The target, a RusA family crossover junction endodeoxyribonuclease from Coriobacteriia: MRQRFEIPGKLPSLNDYVDACRRNPYVGNKAKQRTQDEVMLAIKAARLKPMRAPVSVSFEWVEPDMRRDKDNISSAKKYILDALVESGVISNDNWKWIAGNLPDSYKVNKQNPRVIVTLEGEPR

The starting design, a helical minibinder of 68 residues: MSEAAREFQRAIRRALAYLRAGDRPAGIALMRSIADDLQAIIDSAEDVDDDFRDELRILRRRLRDVEQ

The predicted pose of the binder on its target:
């Protein structure tokens, strides 16, 4: 079974979260929670079915330009994996649950930036 | 403007996109959630960046317009 969902826009990097926390930890925490809530909304809108281990997860990062370094862009997969666990689509993101290498691909589209997430595995 | 404040601007734009797509309940719920977070940030300290206050003021005006 293959399931796919999309998150419109670009996600903040983990460095953005660290920088916000250094200025004000409360602000940093709220911004992070905001990001996770928006990923949860995208997961819910896609009506993803719960899966059983193991699951392969792949990421296509569609950026509006080439200004951000790829490692900063893909650091946001932490938010996506956390949301997949919190939503119950997967029960954990440990070695038992995640098959393969969590691969990333990168594209540019100024008009329609987004993150495309594909899960592959068996339904629960 | 700080990157955290820019994140809230992006979140507001996403909520407005739900309204334009016709999912009014999701858009309004998201706008209210964002307003609650901005209010909590403003309440967290006296020296909070004015950008958060400005974003909340604008967002609450948009909410009134959308809700009637």

The site on the target has two parts. A strand and loop supply Ile7, Pro8, Gly9, Lys10, Leu11 and Pro12. A helical surface mixes nonpolar and aromatic residues (Tyr17, Ala20, Tyr26, Val27, Ala31, Leu41) with polar and charged ones (Asp16, Arg23, Lys30, Arg34, Thr35, Glu38). Arg68 joins them from another loop.

Every structure and binding outcome here is computed, and none has been measured. Each trial alters the parent, meaning the best binder so far.

## Trial 1: positions 33 and 49

The starting design has no reliable placement on the target, so its residues have no assignable contacts. What follows from changing serine 33 to aspartate in its second helix and aspartate 49 to tryptophan in a loop?

Prediction: The variant ranks worse. Its placement is also uncertain, leaving no contacts to explain why.

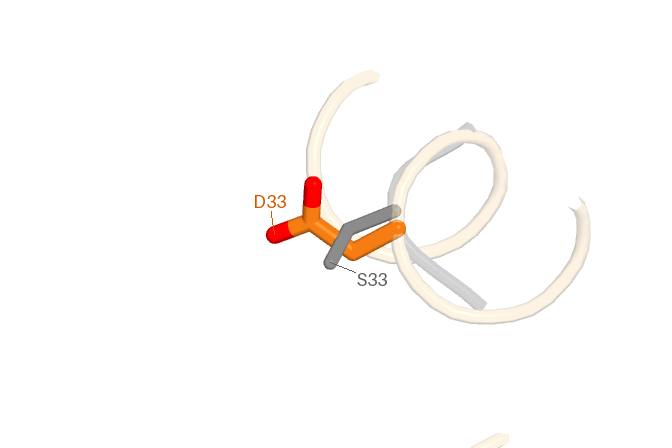
Serine 33 to aspartate, with the old binder laid onto the new pose and no target residue near enough to draw; close-ups show old side chains in gray, new ones in orange and target residues in blue. These views use one predicted model apiece and draw its polar contacts as dashes; the discussion ignores those that don't recur across predictions.

## Trial 2: position 11

The binder's Ala11 lies in the first helix, with no known partner. How does the design respond to changing alanine 11 to asparagine?

Prediction: Predicted binding is reduced, and the pose remains unsettled. Asparagine suits helices less well than alanine, which may contribute.

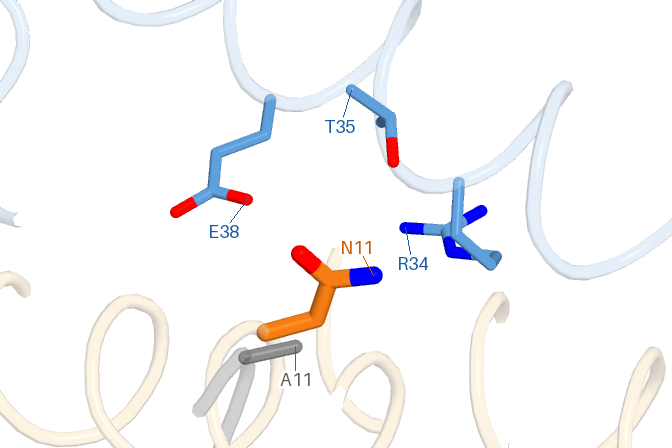
Alanine 11 to asparagine, with target Arg34, Thr35 and Glu38.

## Trial 3: position 18

Further along that helix, Tyr18 also has no assignable contacts. What is the effect of changing tyrosine 18 to isoleucine, replacing a ring with a branched side chain?

Prediction: Predicted binding is essentially unchanged. No dependable pose emerges, and the starting design stays the parent.

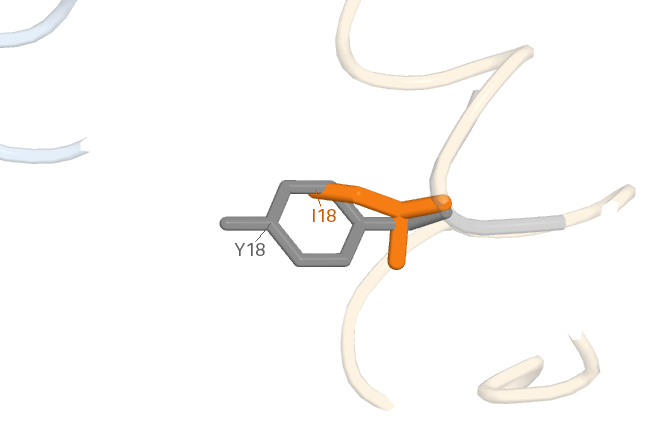
Tyrosine 18 to isoleucine, with the old binder laid onto the new pose and no target residue near enough to draw.

## Trial 4: positions 37 and 41

Both positions lie in the binder's second helix, their partners undefined. What comes of changing aspartate 37 to isoleucine and isoleucine 41 to leucine?

Prediction: The pair is expected to reduce affinity. The helix becomes more hydrophobic, but with the pose unresolved, the loss cannot be traced to a contact.

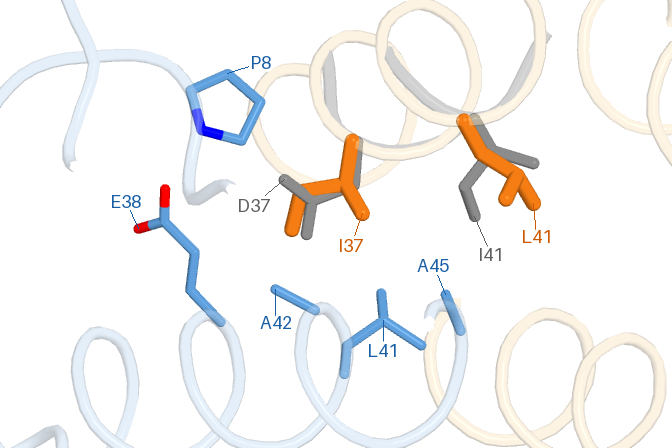
Aspartate 37 to isoleucine and isoleucine 41 to leucine, with the old binder laid onto the new pose near target Pro8, Glu38 and Leu41.

## Trial 5: position 41

How does isoleucine 41 to leucine fare alone, in the same unplaced parent?

Prediction: It ranks worse, again without a trustworthy pose. Simply moving a side-chain branch carries a cost, though no contact reveals why.

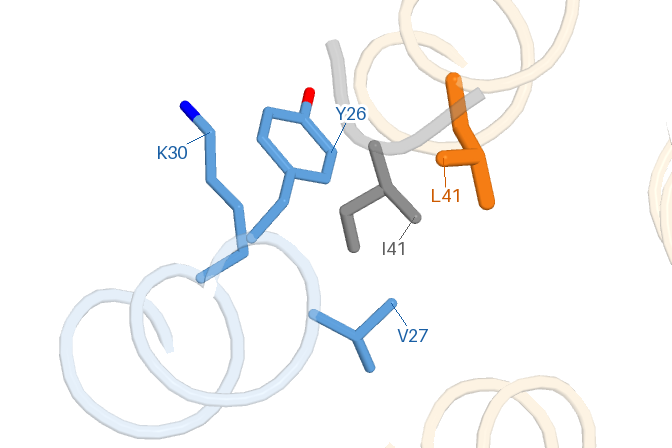
Isoleucine 41 to leucine, with target Tyr26, Val27 and Lys30.

## Trial 6: positions 8 and 40

The binder's Phe8, in the first helix, and Ala40, in the second, have no established partners. What happens on changing phenylalanine 8 to glutamine and alanine 40 to tryptophan?

Prediction: Predicted binding is reduced. The binder still has no clear position on the target, and the two effects cannot be separated.

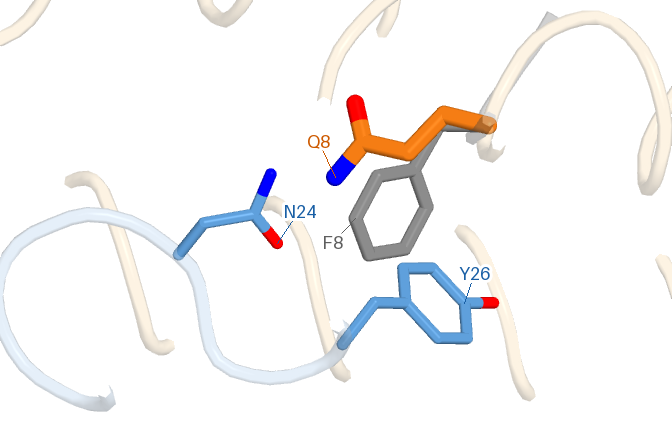
Phenylalanine 8 to glutamine, with the old binder laid onto the new pose near target Asn24 and Tyr26.

## Trial 7: position 4

The binder's Ala4 sits in the loop leading into the first helix, with no defined contacts. What follows from changing alanine 4 to isoleucine?

Prediction: The variant ranks far better and becomes the parent. The binder now takes a well-defined pose, with Ile4 resting against target Tyr17, Ala20 and Ala31. The larger hydrophobic side chain probably fills a nonpolar patch that a methyl group cannot, helping to settle the whole binder.

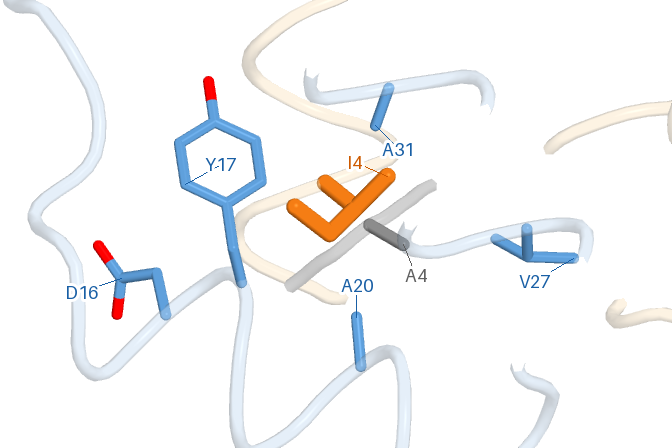
Alanine 4 to isoleucine, with target Asp16, Tyr17, Ala20, Val27 and Ala31.

## Trial 8: positions 8 and 33

The parent's Phe8 lies against target Ala31 and Arg34, while its Ser33 hydrogen-bonds to that arginine through both backbone and side chain. What is the effect of changing phenylalanine 8 to glutamate and serine 33 to tyrosine?

Prediction: Predicted binding is sharply reduced, and the defined pose is lost. Glutamate puts a charge where a ring was packed, and tyrosine may be too bulky to keep serine's bonds. Either could be responsible.

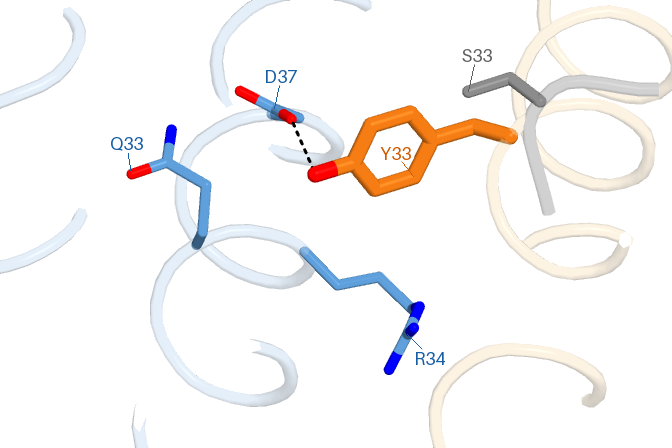
Serine 33 to tyrosine, with target Gln33, Arg34 and Asp37.

## Trial 9: positions 3 and 48

In the binder's opening loop, Glu3 presses against target Asp16 despite their shared negative charge. Its Val48, in a later loop, only grazes target Asn24. What comes of changing glutamate 3 to histidine and valine 48 to threonine?

Prediction: This design ranks far worse and can no longer be placed reliably. Removing a repulsion and altering a marginal contact do not readily explain so large a drop.

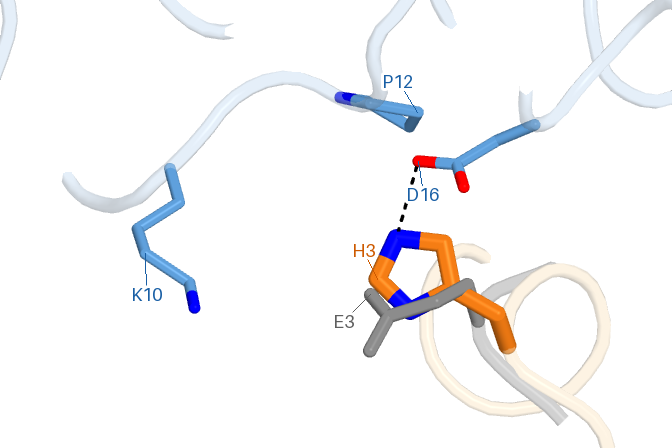
Glutamate 3 to histidine, with target Lys10, Pro12 and Asp16.

## Trial 10: positions 3 and 10

Like Glu3 beside target Asp16, the binder's Arg10 faces a matching charge. From the first helix it leans on target Lys10 and hydrogen-bonds to that residue's backbone. How does the design respond to changing glutamate 3 to asparagine and arginine 10 to glutamate?

Prediction: The pair is expected to reduce affinity greatly. Asn3 only brushes target Asp19 and Arg23, while Glu10 touches target Lys10 without a salt bridge or the backbone bond. Among other shifts, the binder's Ile4 trades target Tyr17 for Val27, and its Glu7 loses a hydrogen bond to target Thr35 and sits near the like charge of Asp16. These rearrangements may outweigh any relief from the original repulsions.

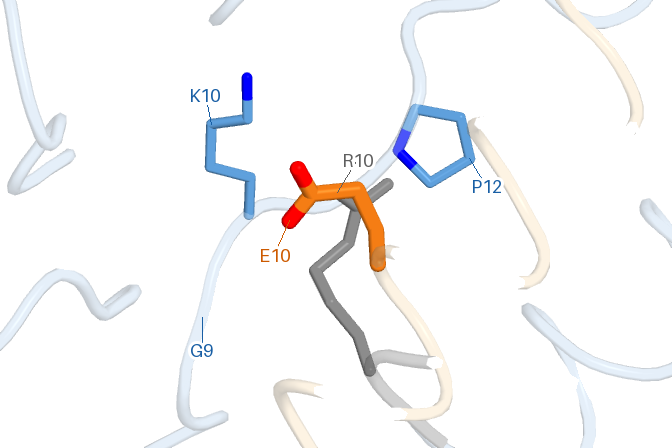
Arginine 10 to glutamate, with target Gly9, Lys10 and Pro12.

## Trial 11: positions 4 and 41

The binder's Ile4 nestles against target Tyr17, Ala20 and Ala31, and its Ile41 against target Val27 and Lys30. What happens on changing isoleucine 4 to tyrosine and isoleucine 41 to tryptophan?

Prediction: The variant ranks far worse, with no dependable pose. One or both rings may be too large for spaces that accommodate isoleucine.

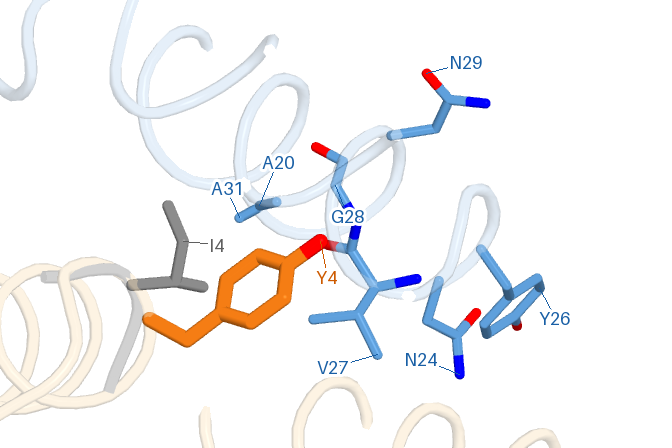
Isoleucine 4 to tyrosine, with the variant laid onto the earlier pose near target Ala20, Tyr26, Val27 and Ala31.

## Trial 12: positions 4 and 14

The binder's Arg14, in the first helix, rests on target Pro8, hydrogen-bonds to the backbone of Pro8 and Lys10, and forms a salt bridge with Glu38. Its Ile4 occupies the nonpolar patch. What follows from changing isoleucine 4 to tyrosine and arginine 14 to tryptophan?

Prediction: Predicted binding is greatly reduced, and the placement becomes uncertain. Tryptophan cannot reproduce arginine's charged network, but Tyr4 is shared with the previous variant and could account for the loss itself.

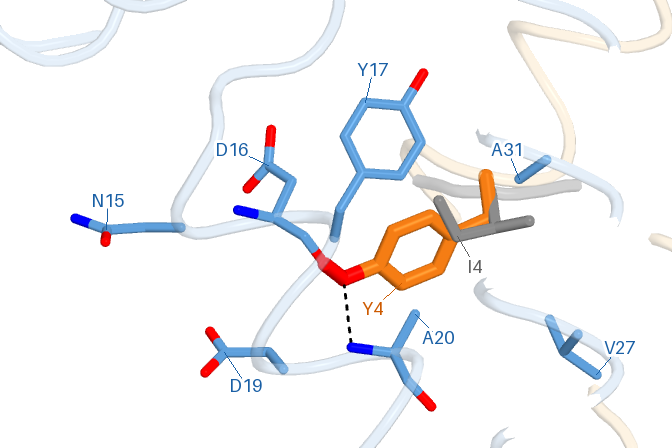
Isoleucine 4 to tyrosine, with target Asp16, Tyr17, Ala20, Val27 and Ala31.

## Trial 13: positions 10 and 13

The binder's Arg10 lies against the positively charged target Lys10 and bonds to its backbone. One helical turn along, Arg13 has no lasting target contact. What is the effect of changing arginine 10 to methionine and arginine 13 to asparagine?

Prediction: Predicted binding is improved, and both substitutions are carried forward. Met10 packs against target Lys10 and Pro12. The pose shifts, bringing the binder's Glu7 against target Asp16 and Ala31, while its Ile4 leaves target Tyr17 and Ala31 for Arg23. Methionine plausibly keeps arginine's reach without its repulsion, although a contribution from Asn13 cannot be excluded.

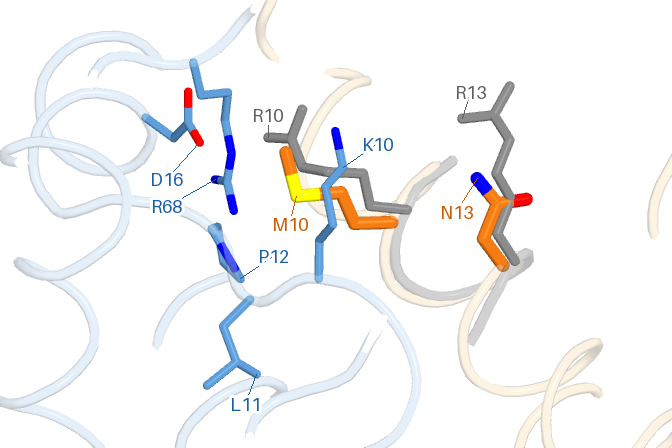
Arginine 10 to methionine and arginine 13 to asparagine, with the old binder laid onto the new pose near target Lys10, Leu11, Pro12, Asp16 and Arg68.

## Trial 14: positions 2 and 23

Both are loop positions in the binder: Ser2 skims target Arg23, and Asp23 has no steady partner on the target. What comes of changing serine 2 to aspartate and aspartate 23 to leucine?

Prediction: The design ranks far worse and loses its defined pose. The contacts do not explain this. One possibility is that the binder's Asp23 supports the turn between its first two helices.

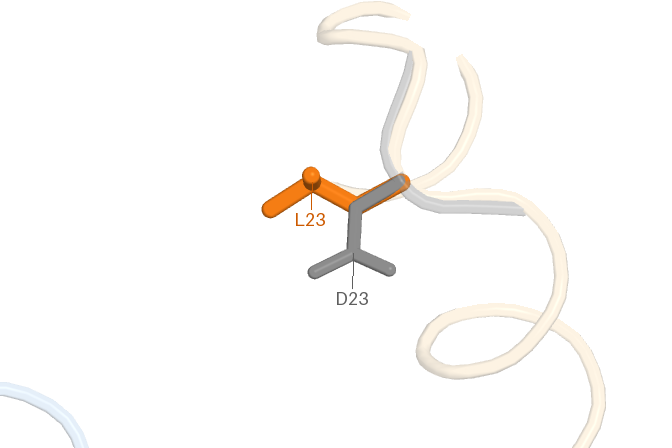
Aspartate 23 to leucine, with the variant laid onto the earlier pose and no target residue near enough to draw.

## Trial 15: position 18

The parent's Tyr18 lies against target Pro8. How does the design respond to changing tyrosine 18 to phenylalanine, which removes the hydroxyl group?

Prediction: The substitution is expected to reduce affinity sharply. Phe18 meets target Leu41 instead, and the binder's Glu7 loses its packing with target Asp16 and Ala31. The hydroxyl may help orient the ring, though no hydrogen bond to the target is evident. Isoleucine's neutral result here came in a parent with no settled interface to disturb.

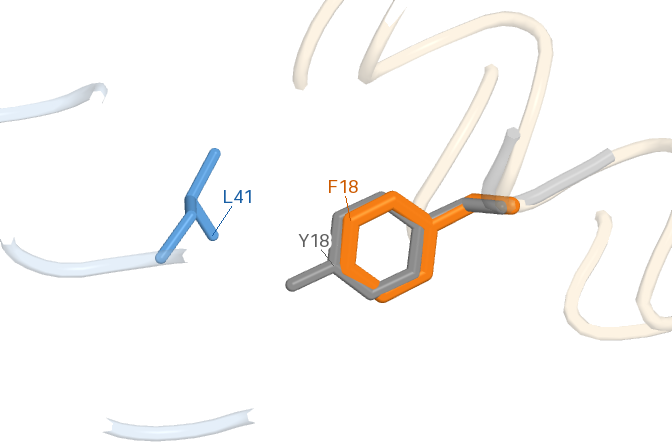
Tyrosine 18 to phenylalanine, with the old binder laid onto the new pose near target Leu41.

## Trial 16: position 33

The binder's Ser33 holds target Arg34 through backbone and side-chain hydrogen bonds. What happens on changing serine 33 to valine?

Prediction: The variant ranks far worse. Val33 hardly reaches target Arg34, the hydrogen bonds disappear and the pose shifts. This single substitution suggests that the position needs a small polar side chain. Aspartate and tyrosine also appeared here in lower-ranking designs, though each came with a second change.

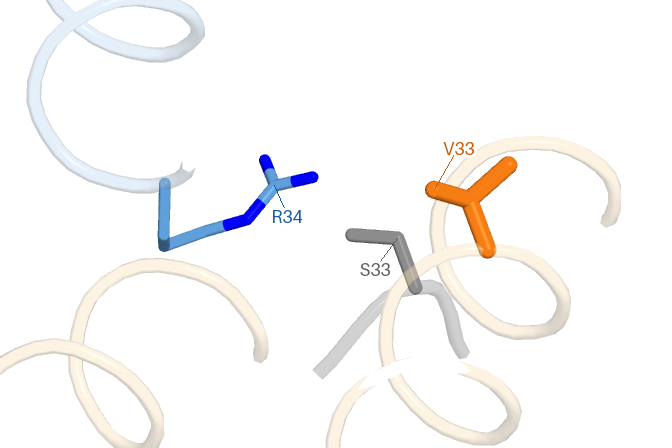
Serine 33 to valine, with target Arg34.

## Trial 17: positions 2 and 7

The binder's Glu7, in the first helix, fits against target Pro12, Asp16 and Ala31 and hydrogen-bonds to the backbone of Tyr17. Its Ser2 lightly touches target Arg23. What follows from changing serine 2 to aspartate and glutamate 7 to leucine?

Prediction: Predicted binding is reduced. Leu7 keeps the same neighbors but loses the hydrogen bond, Asp2 has no steady contact, and the binder's Phe8 comes away from target Lys30 and Arg34. The missing bond is a plausible cause, but Asp2 has now appeared in two lower-ranking variants and may contribute.

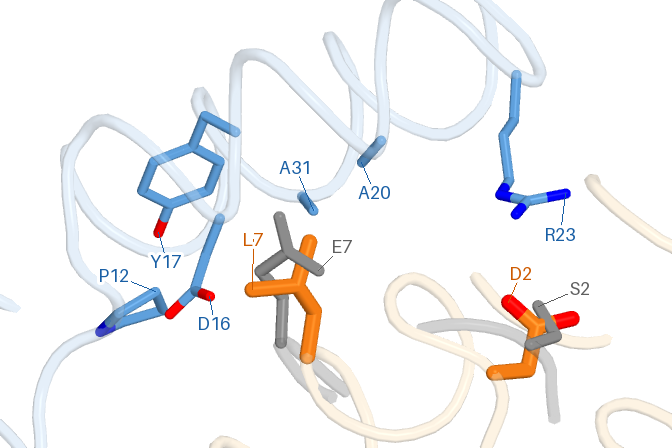
Glutamate 7 to leucine and serine 2 to aspartate, with target Pro12, Asp16, Tyr17, Ala20, Arg23 and Ala31.

## Trial 18: positions 6 and 52

The binder's Arg6, in the first helix, just reaches target Asp16, and its Phe52, in the third, rests on target Val27. What is the effect of changing arginine 6 to valine and phenylalanine 52 to tyrosine?

Prediction: Together they are expected to enhance affinity, and the variant becomes the parent. Val6 packs against target Asp16, while Tyr52 only grazes target Val27. The binder's Met10 gains contact with target Leu11, and its Ala11 with target Arg34. Its Arg14 gives up packing against target Gly9 and Leu11 and gains a bond to the Pro8 backbone. A better-seated first helix may explain the gain, but this trial cannot credit either substitution alone.

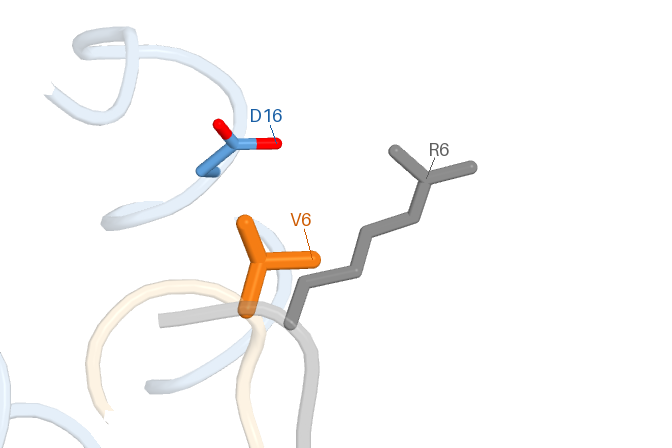
Arginine 6 to valine, with target Asp16.

## Trial 19: position 52

The parent's Tyr52 makes only glancing contact with target Val27. What comes of changing tyrosine 52 to phenylalanine while keeping Val6?

Prediction: The reversal ranks worse, so Tyr52 stays. Phe52 regains its packing against target Val27, which leaves the loss unexplained by contacts. Tyrosine evidently contributes in this parent, perhaps because its hydroxyl suits a partly exposed position.

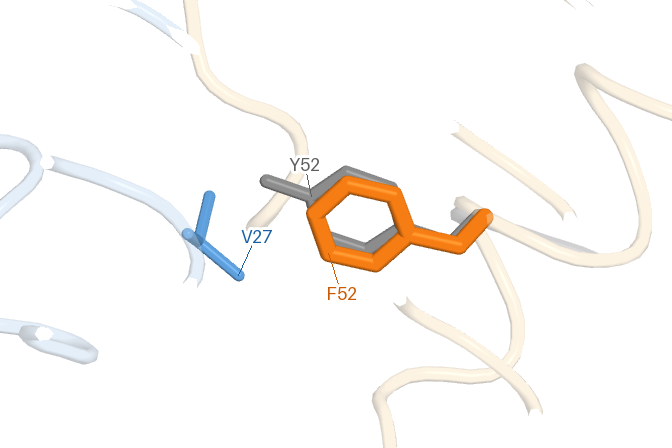
Tyrosine 52 to phenylalanine, with target Val27.

## The resulting design and its site

The best design overall comes from trial 18: MSEIAVEFQMAINRALAYLRAGDRPAGIALMRSIADDLQAIIDSAEDVDDDYRDELRILRRRLRDVEQ

It carries alanine 4 to isoleucine, arginine 6 to valine, arginine 10 to methionine, arginine 13 to asparagine and phenylalanine 52 to tyrosine. It ranks far better than the start, and its interface is predicted with confidence.

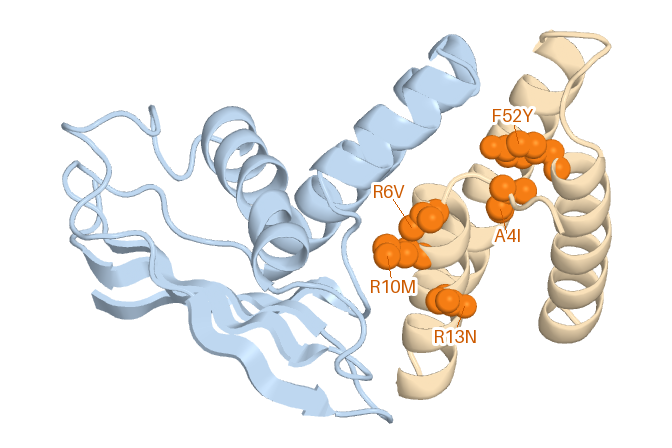
The whole final complex, with the target in pale blue, the binder in pale orange and side chains that differ from the start as orange spheres.

Along the binder's first helix, the predictions favor nonpolar packing combined with hydrogen bonds to the target's backbone. Val6 meets target Asp16, Phe8 covers target Lys30, Ala31 and Arg34, and the small Ala11 fits against that same arginine. Uncharged Met10 lies along target Lys10, Leu11 and Pro12. Glu7 bonds to the backbone of target Tyr17, while Arg14 bonds to that of target Pro8 and Lys10 and pairs with Glu38. At binder position 18, beside target Pro8, tyrosine is strongly preferred to phenylalanine.

The second helix centers on target Arg34, offering it a small hydrogen-bonding Ser33, a hydrophobic Ile34 and an acidic Asp37, which also pairs with target Lys30. On either side, the binder's Leu30 meets target Glu38, its Ile41 covers target Tyr26, Val27 and Lys30, and its Ser44 touches target Tyr26.

At the binder's edges, the predictions favor tyrosine at position 52 and isoleucine at position 4, which first brings a defined pose although it is not among the main final contacts. They disfavor valine at 33 and, in the starting design, asparagine at 11 and leucine at 41. With less certainty, since these substitutions came in pairs, they also argue against large rings at 4, 14, 33 and 41, polar residues at 8, acidic residues at 2 and 10, and replacing Glu3 or Glu7.